The target is a PqqD family protein from Bacillota.

Target sequence: MYKLNEEKMFYDIADGQAIVINFVTGMYYGASALGSMVLDALMQGKAPKQIVDLIKNNEGCVVDIDQRVERFIAALTEKEIFISDDQPYSQESMGDFVVVDGDYSLELNEFAEVQDLLLADPVHDVEADMGWPRLKEED

Starting antibody Fv, with VH and VL each numbered sequentially: VH: EVQLVESGGGLVQPGGSLRLSCAASGYTFTSSLMHWVRQAPGKGLEWIGGIFPGIGTTIFSPKFKGRFTISADTSKNTAYLQMNSLRAEDTAVYYCARAPGPNNHGYWGQGTLVTVSS VL: DIQMTQSPSSLSASVGDRVTITCRASSSLSSISVHWYQQKPGKAPKLLIYSNSNLQSGVPSRFSGSRSGTDFTLTISSLQPEDFATYYCQQGDVLLTFGQGTKVEIK

Co-folded model of the target and the binder:
């Protein structure tokens, strides 16, 4: 099973995105909307095959999604974000992943500032000057 | 019993500086994130940033990055908020808070008032 | 693209009413963690519900939290005189985001 490297990493969700913080270096990690779903599934203890199967339920899924997921997980382990152990994967069901706008990109990106991470998400409608956190006005 | 006690608030002129303190007790100071949150009169809650006191790593809301600094002295179980170049809109009650989590319950100090006025 | 949206901004209710307050997240990620606070004038916020649905020790059982998709709800099953206050939702444990608050007033 892959698990978060809790000695160096913290996982959070900010502005609808999964974010990993290396609290030793102060670096932030993020990905696409699909990448956030994959990160969240790994946090739930899902196997790479279970993750691939959830993505394949999208009509018109790219043919190389297995390789994309494999490379994404390899990037996570190279950065020491996730580590593997001998614990069994979770068998709890998850809802299917919904891929927005046909965007199957799965690149892991590194940022020194959280606002740079938020602006890099192409499916995220974030204003360039948006502070974090911010109050949202009613109406 | 967990306690967080803010101090160092007061009246300061625009352009001035102030250092707030948050004295923590009743838990292992180095094992939890501590946050600074402010509330302007009649307004909502606004997160400033936080610190992981065991290693000194800080995190900031983008709005406050570069304006304020956060530090900790683990020998005193105390976190600090250094505020520089203060403006009238920085007038607020400043809280330190320990965020809720699986093995801790969220706790807030009583707050310390900072008034930025001529 | 949207952070926590809290609604309504205010409401009027009578003692005994069922009150619901909603915060909406911009995604349905499973690990979203929402906390609920009560604040009375001149006081620090007080934690009511942590991690979506867990009741904080010492908080009356008339308070509950729930999640449906991207909607997170605080419910007060039978409003009491001491429950007239402002309520805030808050997402995250490291990167904190607050809702704008809901003022619950006497009708």
């Amino acid at each position: 099973m892959y698990k978060l490297n809790e000695e160096k990493m913290f996982y959070d969700i900010a502005d609808g995105q999964a974010i990993v913080i290396n609290f030793v270096t102060g670096m932030y990690y993020g990905a696409s909307a699909l990448g956030s779903m994959v990160l969240d599934a790994l946090m739930q203890g899902k196997a790479p095959k279970q993750i691939v199967d959830l993505i394949k339920n999208n009509e018109g899924c790219v043919v190389d999604i297995d390789q994309r997921v494999e490379r994404f997980i390899a990037a996570l382990t190279e950065k020491e974000i996730f580590i593997s152990d001998d614990q069994p994967y979770s068998q709890e069901s998850m809802g299917d992943f919904v891929v927005v706008d046909g965007d199957y990109s799965l690149e892991l990106n590194e940022f020194a500032e959280v606002q740079d991470l938020l602006l890099a998400d192409p499916v995220h409608d974030v204003e360039a000057d948006m502070g974090w956190p911010r109050l949202k006005e009613e109406d | 019993e967990v306690q967080l006690v803010e101090s160092g608030g007061g009246l300061v002129q625009p352009g001035g500086s102030l250092r707030l303190s948050c004295a923590a007790s009743g838990y292992t100071f180095t094992s939890s994130l501590m946050h600074w949150v402010r509330q302007a009169p009649g307004k909502g809650l606004e997160w400033i940033g936080g610190i992981f006191p065991g290693i000194g790593t800080t995190i900031f809301s983008p709005k406050f990055k570069g304006r304020f600094t956060i530090s900790a002295d683990t020998s005193k179980n105390t976190a600090y908020l250094q505020m520089n170049s203060l403006r009238a809109e920085d007038t607020a009650v400043y809280y330190c808070a320990r965020a809720p989590g699986p093995n801790n319950h969220g706790y807030w100090g009583q707050g310390t008032l900072v008034t930025v006025s001529s | 693209d949207i952070q926590m949206t809290q609604s309504p901004s205010s409401l009027s209710a009578s003692v005994g009413d069922r009150v619901t307050i909603t915060c909406r997240a911009s995604s349905s990620l499973s690990s979203i963690s929402v906390h609920w606070y009560q604040q009375k004038p001149g006081k620090a916020p007080k934690l009511l519900i942590y991690s979506n649905s867990n009741l904080q020790s010492g908080v009356p059982s008339r308070f509950s939290g729930s999640r449906s998709g991207t909607d997170f709800t605080l419910t007060i099953s039978s409003l009491q005189p001491e429950d007239f206050a402002t309520y805030y939702c808050q997402q995250g444990d490291v990167l904190l985001t607050f809702g704008q608050g809901t003022k619950v007033e006497i009708k």

Every structure and binding outcome here comes from prediction, and none has been measured.

## Variant 1: VL V94→I

For the VL V94→I variant, the predicted strength of binding stays about the same. This CDR-L3 valine rests against target F10, D12 and I21, and its backbone hydrogen-bonds to D12. Isoleucine keeps all but the I21 contact. As the pose shifts, VH F52 gains target F10 and I21, while VH T57 loses F23 and VL D93 approaches the like-charged D12. These effects may cancel, and the starting design remains the current lead.

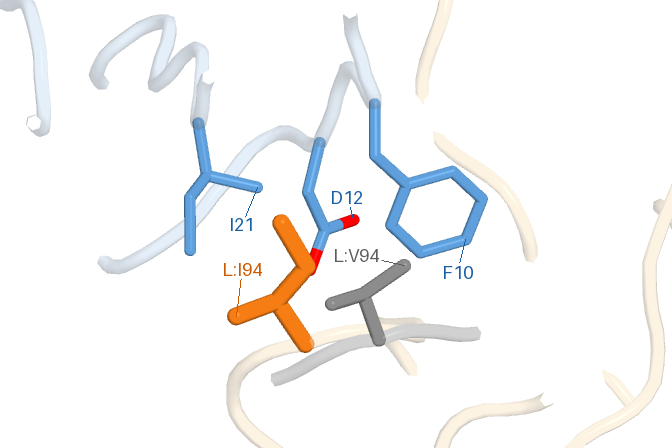
VL V94→I beside target F10, D12 and I21, with the old side chain gray, the new one orange and target residues blue. Dashes in these pictures mark polar contacts in a single prediction; the discussion ignores those that don't recur across predictions.

## Variant 2: VL Q91→K/G92→K

With VL Q91→K/G92→K, the binder is predicted to hold the target far more loosely. In the current lead, VL Q91 hydrogen-bonds to the backbone of target I13, and VL G92 just grazes D12. Lysines might seem suited to a nearby aspartate, but no reliable pose emerges. They may crowd the loop, though we cannot separate their effects.

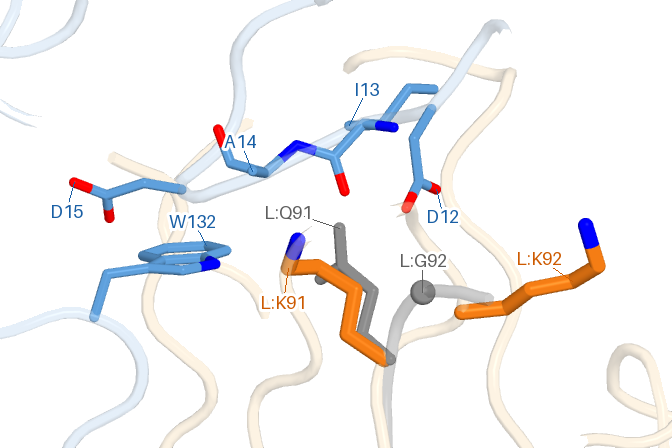
VL Q91→K/G92→K laid onto the earlier pose, near target D12, I13 and D15.

## Variant 3: VH F52→Y

The VH F52→Y mutant is expected to bind more avidly than the current lead. Phenylalanine at this CDR-H2 position touches target F23, whereas tyrosine touches both F23 and F10. No hydrogen bond appears for the added hydroxyl, so broader aromatic packing is the likely benefit. We carry this change forward.

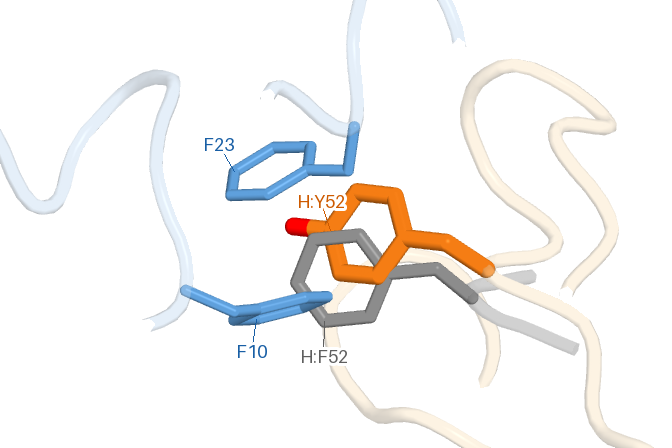
VH F52→Y with target F10 and F23.

## Variant 4: VL S30→F

For VL S30→F, predicted binding strength shrinks sharply. The CDR-L1 serine bonds through its backbone to target D40. Phenylalanine loses that bond and, in a shifted pose, meets target Y28 and V114 instead. The ring seems to favor a different hydrophobic patch at the expense of the loop's anchor.

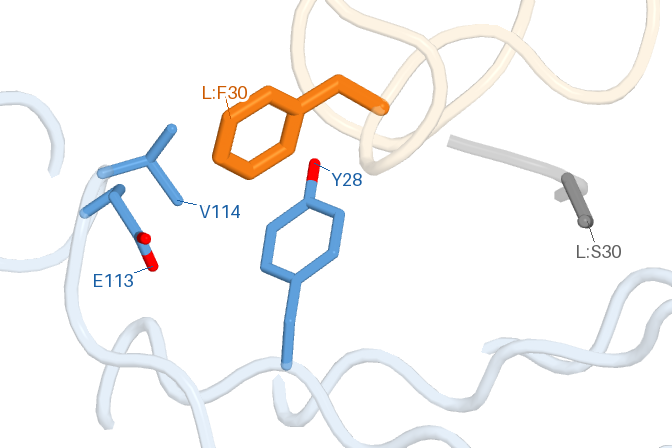
VL S30→F near target Y28 and V114, with the old binder laid onto the new pose.

## Variant 5: VL G92→R/L95→V

With VL G92→R/L95→V, we expect much looser binding. VL L95 normally nestles against target A14, I19, V114 and W132, with a backbone hydrogen bond to D12. The variant cannot be placed with confidence. Valine may fall short of that patch, or arginine may not fit where glycine sits beside target D12.

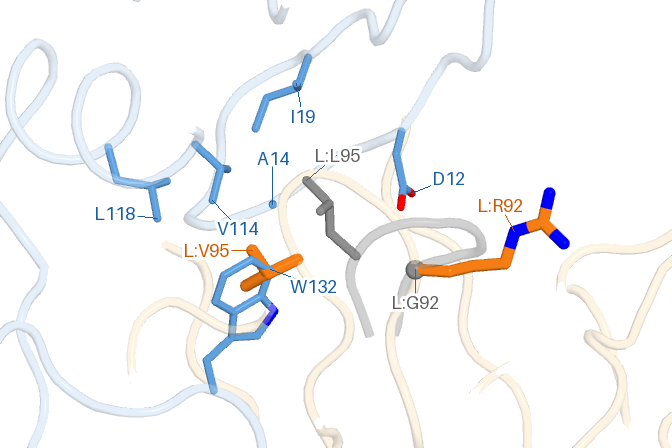
VL G92→R/L95→V overlaid on the earlier pose, near target D12, A14, I19 and W132.

## Variant 6: VL V94→Y/L95→P

The VL V94→Y/L95→P mutant is predicted to bind far less avidly than the current lead. Both original residues use their backbones to bond to target D12, and the variant has no dependable pose. Proline lacks an amide hydrogen and constrains the loop, while tyrosine needs much more room than valine. Either could disrupt this pairing.

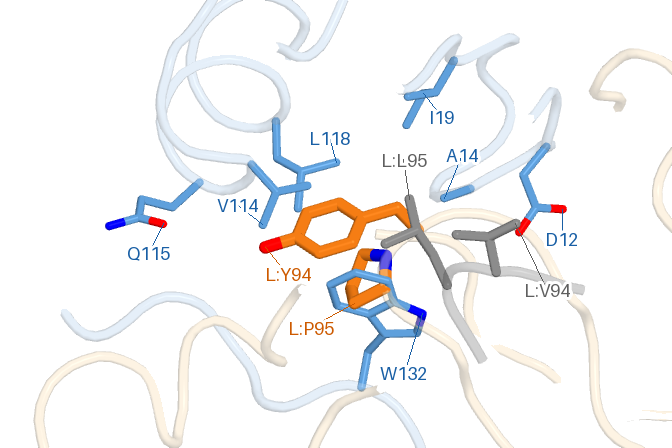
VL V94→Y/L95→P set on the earlier pose, near target D12, A14 and W132.

## Variant 7: VH I55→M/VL L29→Y

For VH I55→M/VL L29→Y, computed binding strength drops. The pose moves, and methionine keeps target F23 but loses V24. In CDR-L1, tyrosine retains leucine's contacts with target I13, S36, M37 and D40, trading Q17 for packing and a hydrogen bond at G16. That new bond is apparently not enough, and either change could be responsible.

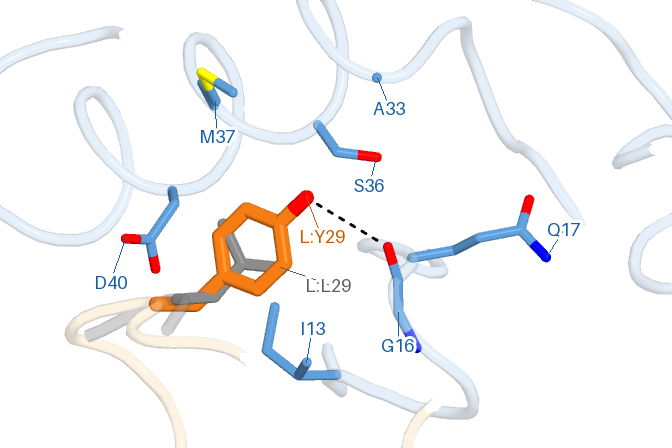
VL L29→Y among target I13, G16, Q17, S36, M37 and D40.

## Variant 8: VH T57→K

With VH T57→K, the modelled grip on the target is far looser. This CDR-H2 threonine lies against target F23 and hydrogen-bonds to its backbone. With lysine, no convincing complex forms, perhaps because a long, charged side chain suits this aromatic neighborhood poorly.

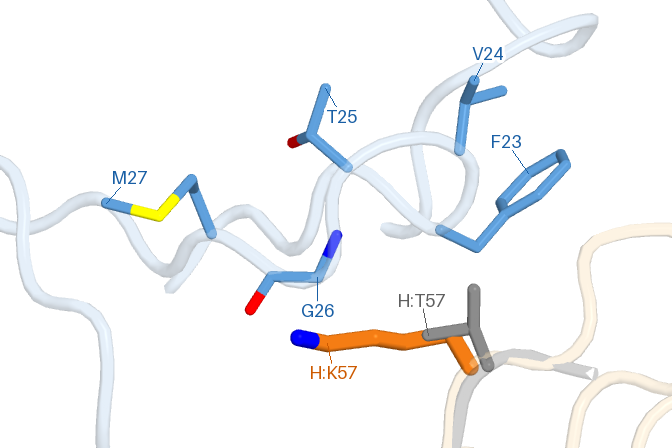
VH T57→K laid onto the earlier pose, beside target F23, V24 and G26.

## Variant 9: VL G92→H

The VL G92→H mutant is expected to bind far less avidly. Glycine only brushes target D12, yet replacing it alone leaves no trustworthy pose. Together with the lysine and arginine variants, this suggests that CDR-L3 needs glycine's small size or backbone freedom here.

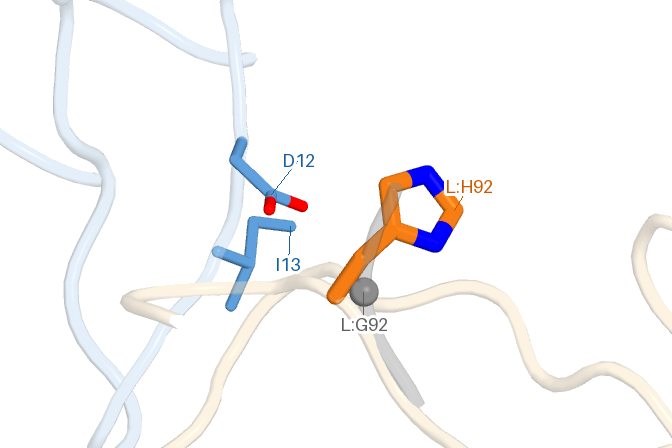
VL G92→H overlaid on the earlier pose, beside target D12 and I13.

## Variant 10: VL L29→I

For VL L29→I, predicted binding weakens. In a shifted pose, isoleucine keeps target I13, Q17 and D40 but loses the helix residues S36 and M37. Branching closer to the backbone seems to spoil the fit, despite a new hydrogen bond between VL S30 and target Q44.

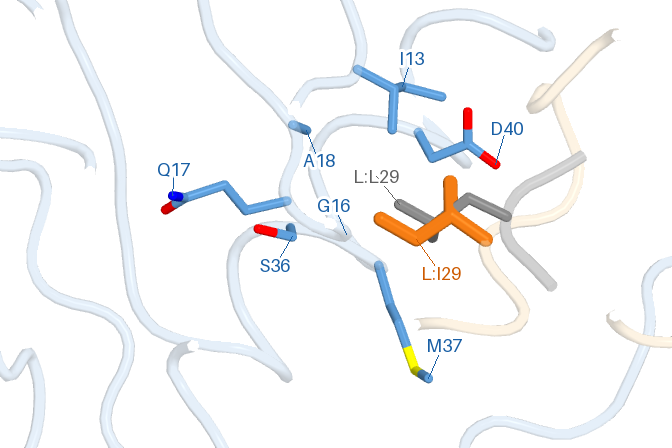
VL L29→I with target I13, Q17, S36, M37 and D40.

## Variant 11: VH Y52→F/T57→Y

With VH Y52→F/T57→Y, the prediction is much looser binding. This undoes the tyrosine that reaches target F10 and removes the threonine that bonds to the F23 backbone. The resulting pose is too uncertain for contacts to explain the size of the loss.

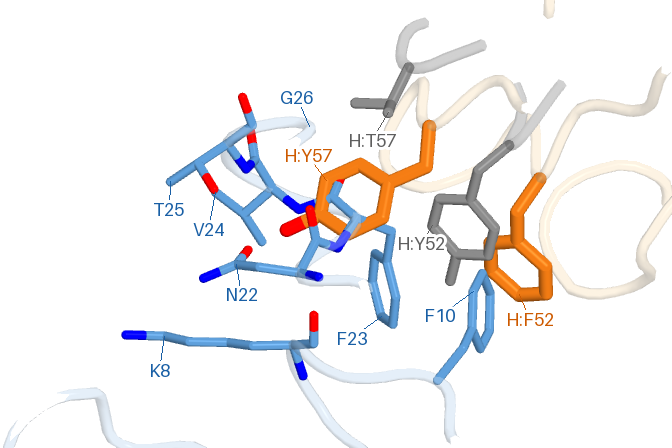
VH Y52→F/T57→Y set on the earlier pose, near target F10, F23 and V24.

## Variant 12: VH I59→Y/VL S31→H

The VH I59→Y/VL S31→H mutant is predicted to bind less avidly than the current lead. Tyrosine turns glancing contacts with target F10 and I21 into real packing. Histidine keeps serine's bonds to target D40 and exchanges I13 for Y11, M43 and Q44, while VL L95 loses I19. With gains as well as losses, the contacts offer no clear explanation.

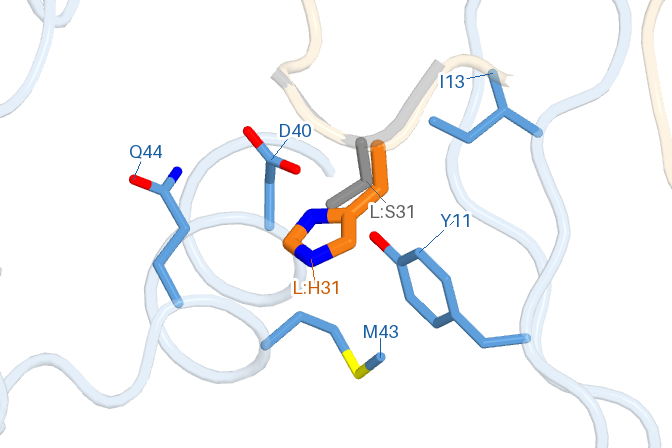
VL S31→H among target Y11, I13, D40, M43 and Q44.

## Variant 13: VL S30→M

For VL S30→M, predicted binding strength grows. The pose shifts, but methionine preserves the backbone bond to target D40 and adds packing against Q44. Unlike the rigid phenylalanine we saw earlier, this flexible side chain can apparently lie along the helix without dislodging the loop. It joins VH Y52 in the current lead.

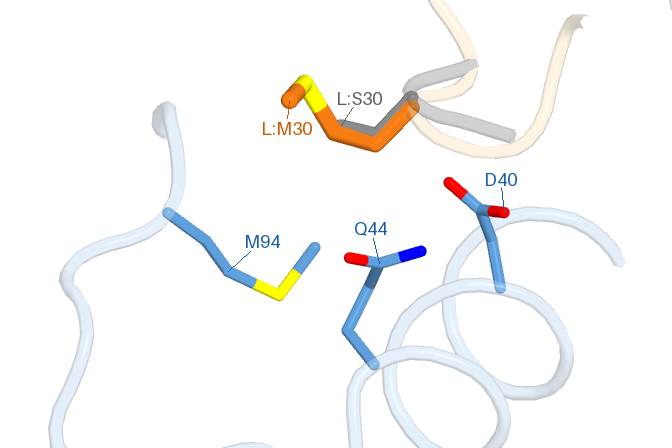
VL S30→M with target D40, Q44 and M94.

## Variant 14: VH I55→H/T57→W

With VH I55→H/T57→W, the binder is predicted to hold the target more tightly. Histidine keeps target F23 and loses V24. Tryptophan gives up threonine's hydrogen bond but spreads across target F10, I21, F23 and Y28. As the pose adjusts, VH I59 gains target Y28 and V114, and VL L95 loses I19 and I21.

Covering this hydrophobic patch with a broad ring plausibly helps. However, neither change is tested alone, and the earlier variant with tyrosine at VH 57 warns that an aromatic ring is no guarantee. We keep both changes.

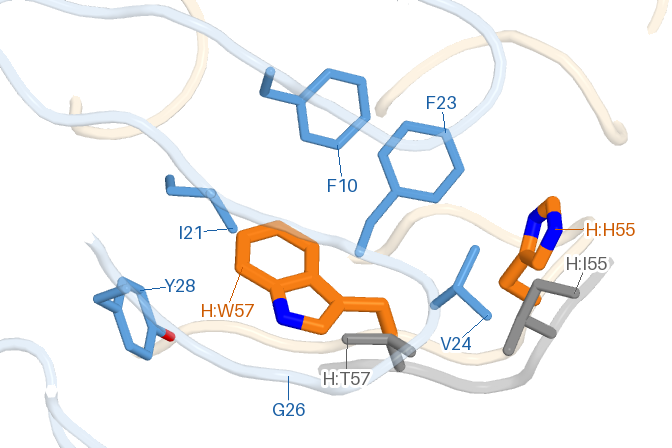
VH I55→H/T57→W with target F10, I21, F23, V24 and Y28.

## Variant 15: VL L95→F

The VL L95→F mutant is expected to bind about as well as the current lead. Phenylalanine keeps the backbone bond to target D12 and the contacts with A14 and W132, adding packing against D12, I19, I21 and V114. But VH I59 loses target V114 and VL V94 loses I21, so the ring may simply take over its neighbors' work. Leucine stays.

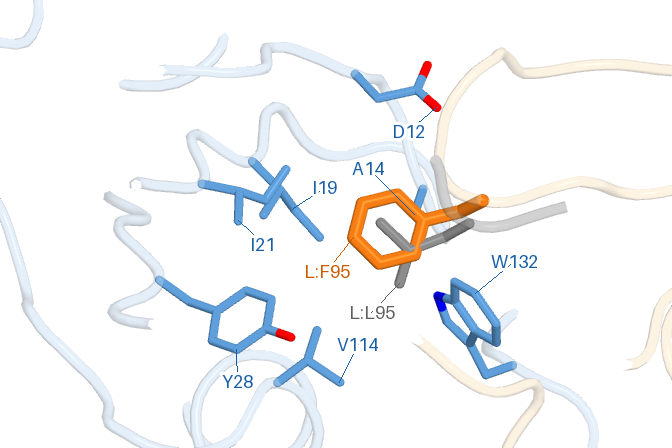
VL L95→F among target D12, A14, I19, I21, V114 and W132.

## Variant 16: VH I59→L

For VH I59→L, computed binding strength falls steeply. Isoleucine sits against target Y28 and V114, whereas leucine meets F23 and L118 in an altered pose. Across the interface, VL L29 loses target Q17 and VL S31 loses I13. Moving a single branch in CDR-H2 appears to unsettle how both chains sit.

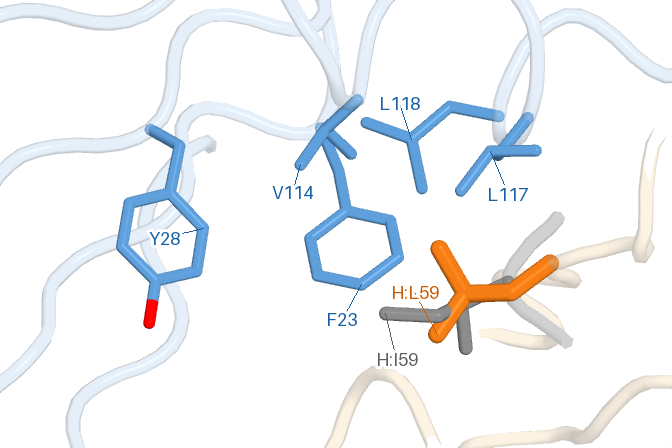
VH I59→L with target F23, Y28, V114 and L118.

## Variant 17: VH L33→I/VL L96→Y

With VH L33→I/VL L96→Y, predicted binding is much like that of the current lead. Either side chain at VH 33, in CDR-H1, touches target F10, and neither at VL 96 makes a consistent target contact. That probably explains the tie, and we keep neither change.

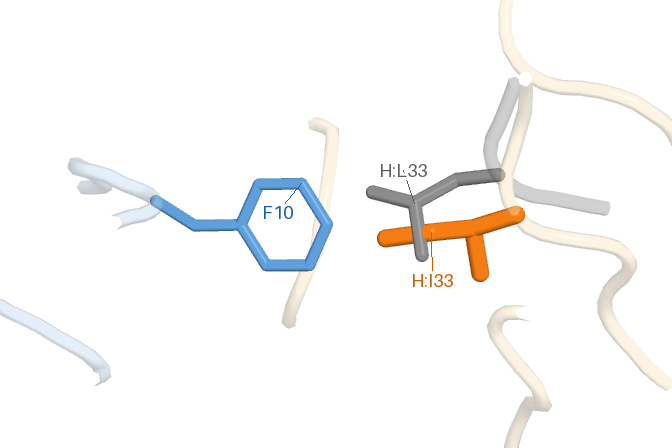
VH L33→I beside target F10.

## What this target wants

The best design carries VH F52→Y/I55→H/T57→W and VL S30→M. It has a confidently modelled interface and is predicted to bind far better than the starting antibody.

Final sequence: VH: EVQLVESGGGLVQPGGSLRLSCAASGYTFTSSLMHWVRQAPGKGLEWIGGIYPGHGWTIFSPKFKGRFTISADTSKNTAYLQMNSLRAEDTAVYYCARAPGPNNHGYWGQGTLVTVSS VL: DIQMTQSPSSLSASVGDRVTITCRASSSLMSISVHWYQQKPGKAPKLLIYSNSNLQSGVPSRFSGSRSGTDFTLTISSLQPEDFATYYCQQGDVLLTFGQGTKVEIK

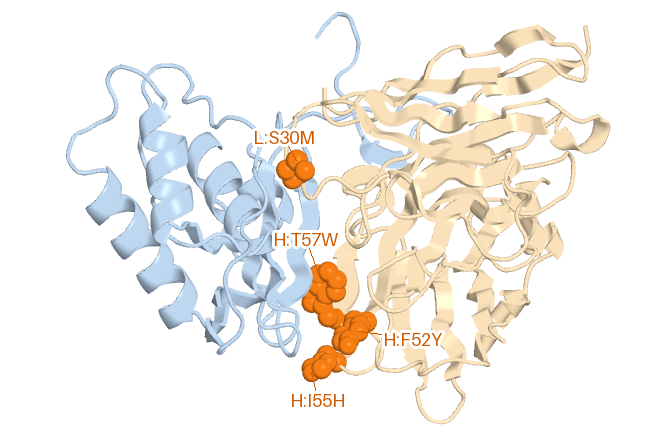
The final complex, with the target pale blue, the binder pale orange and side chains that differ from the start as orange spheres.

The predictions favor broad aromatic coverage of target F10, I21, F23 and Y28 by CDR-H2. That means tyrosine at VH 52, tryptophan at VH 57 paired with histidine at VH 55, and isoleucine at VH 59 to bridge target Y28 and V114.

In CDR-L3, they favor preserving the backbone bonds from VL 93–95 to target D12, along with VL Q91 and G92. Hydrophobic side chains suit this stretch: valine or isoleucine at VL 94, and leucine or phenylalanine at VL 95.

Along the target helix around D40, they favor leucine at VL 29, flexible methionine at VL 30 and a small, hydrogen-bonding serine at VL 31.

They argue against bulk at VL 92, phenylalanine at VL 30, lysine at VH 57 and, less certainly, proline or valine at VL 95. They also caution against swapping leucine and isoleucine at VL 29 or VH 59, where side-chain shape appears to matter as much as hydrophobicity.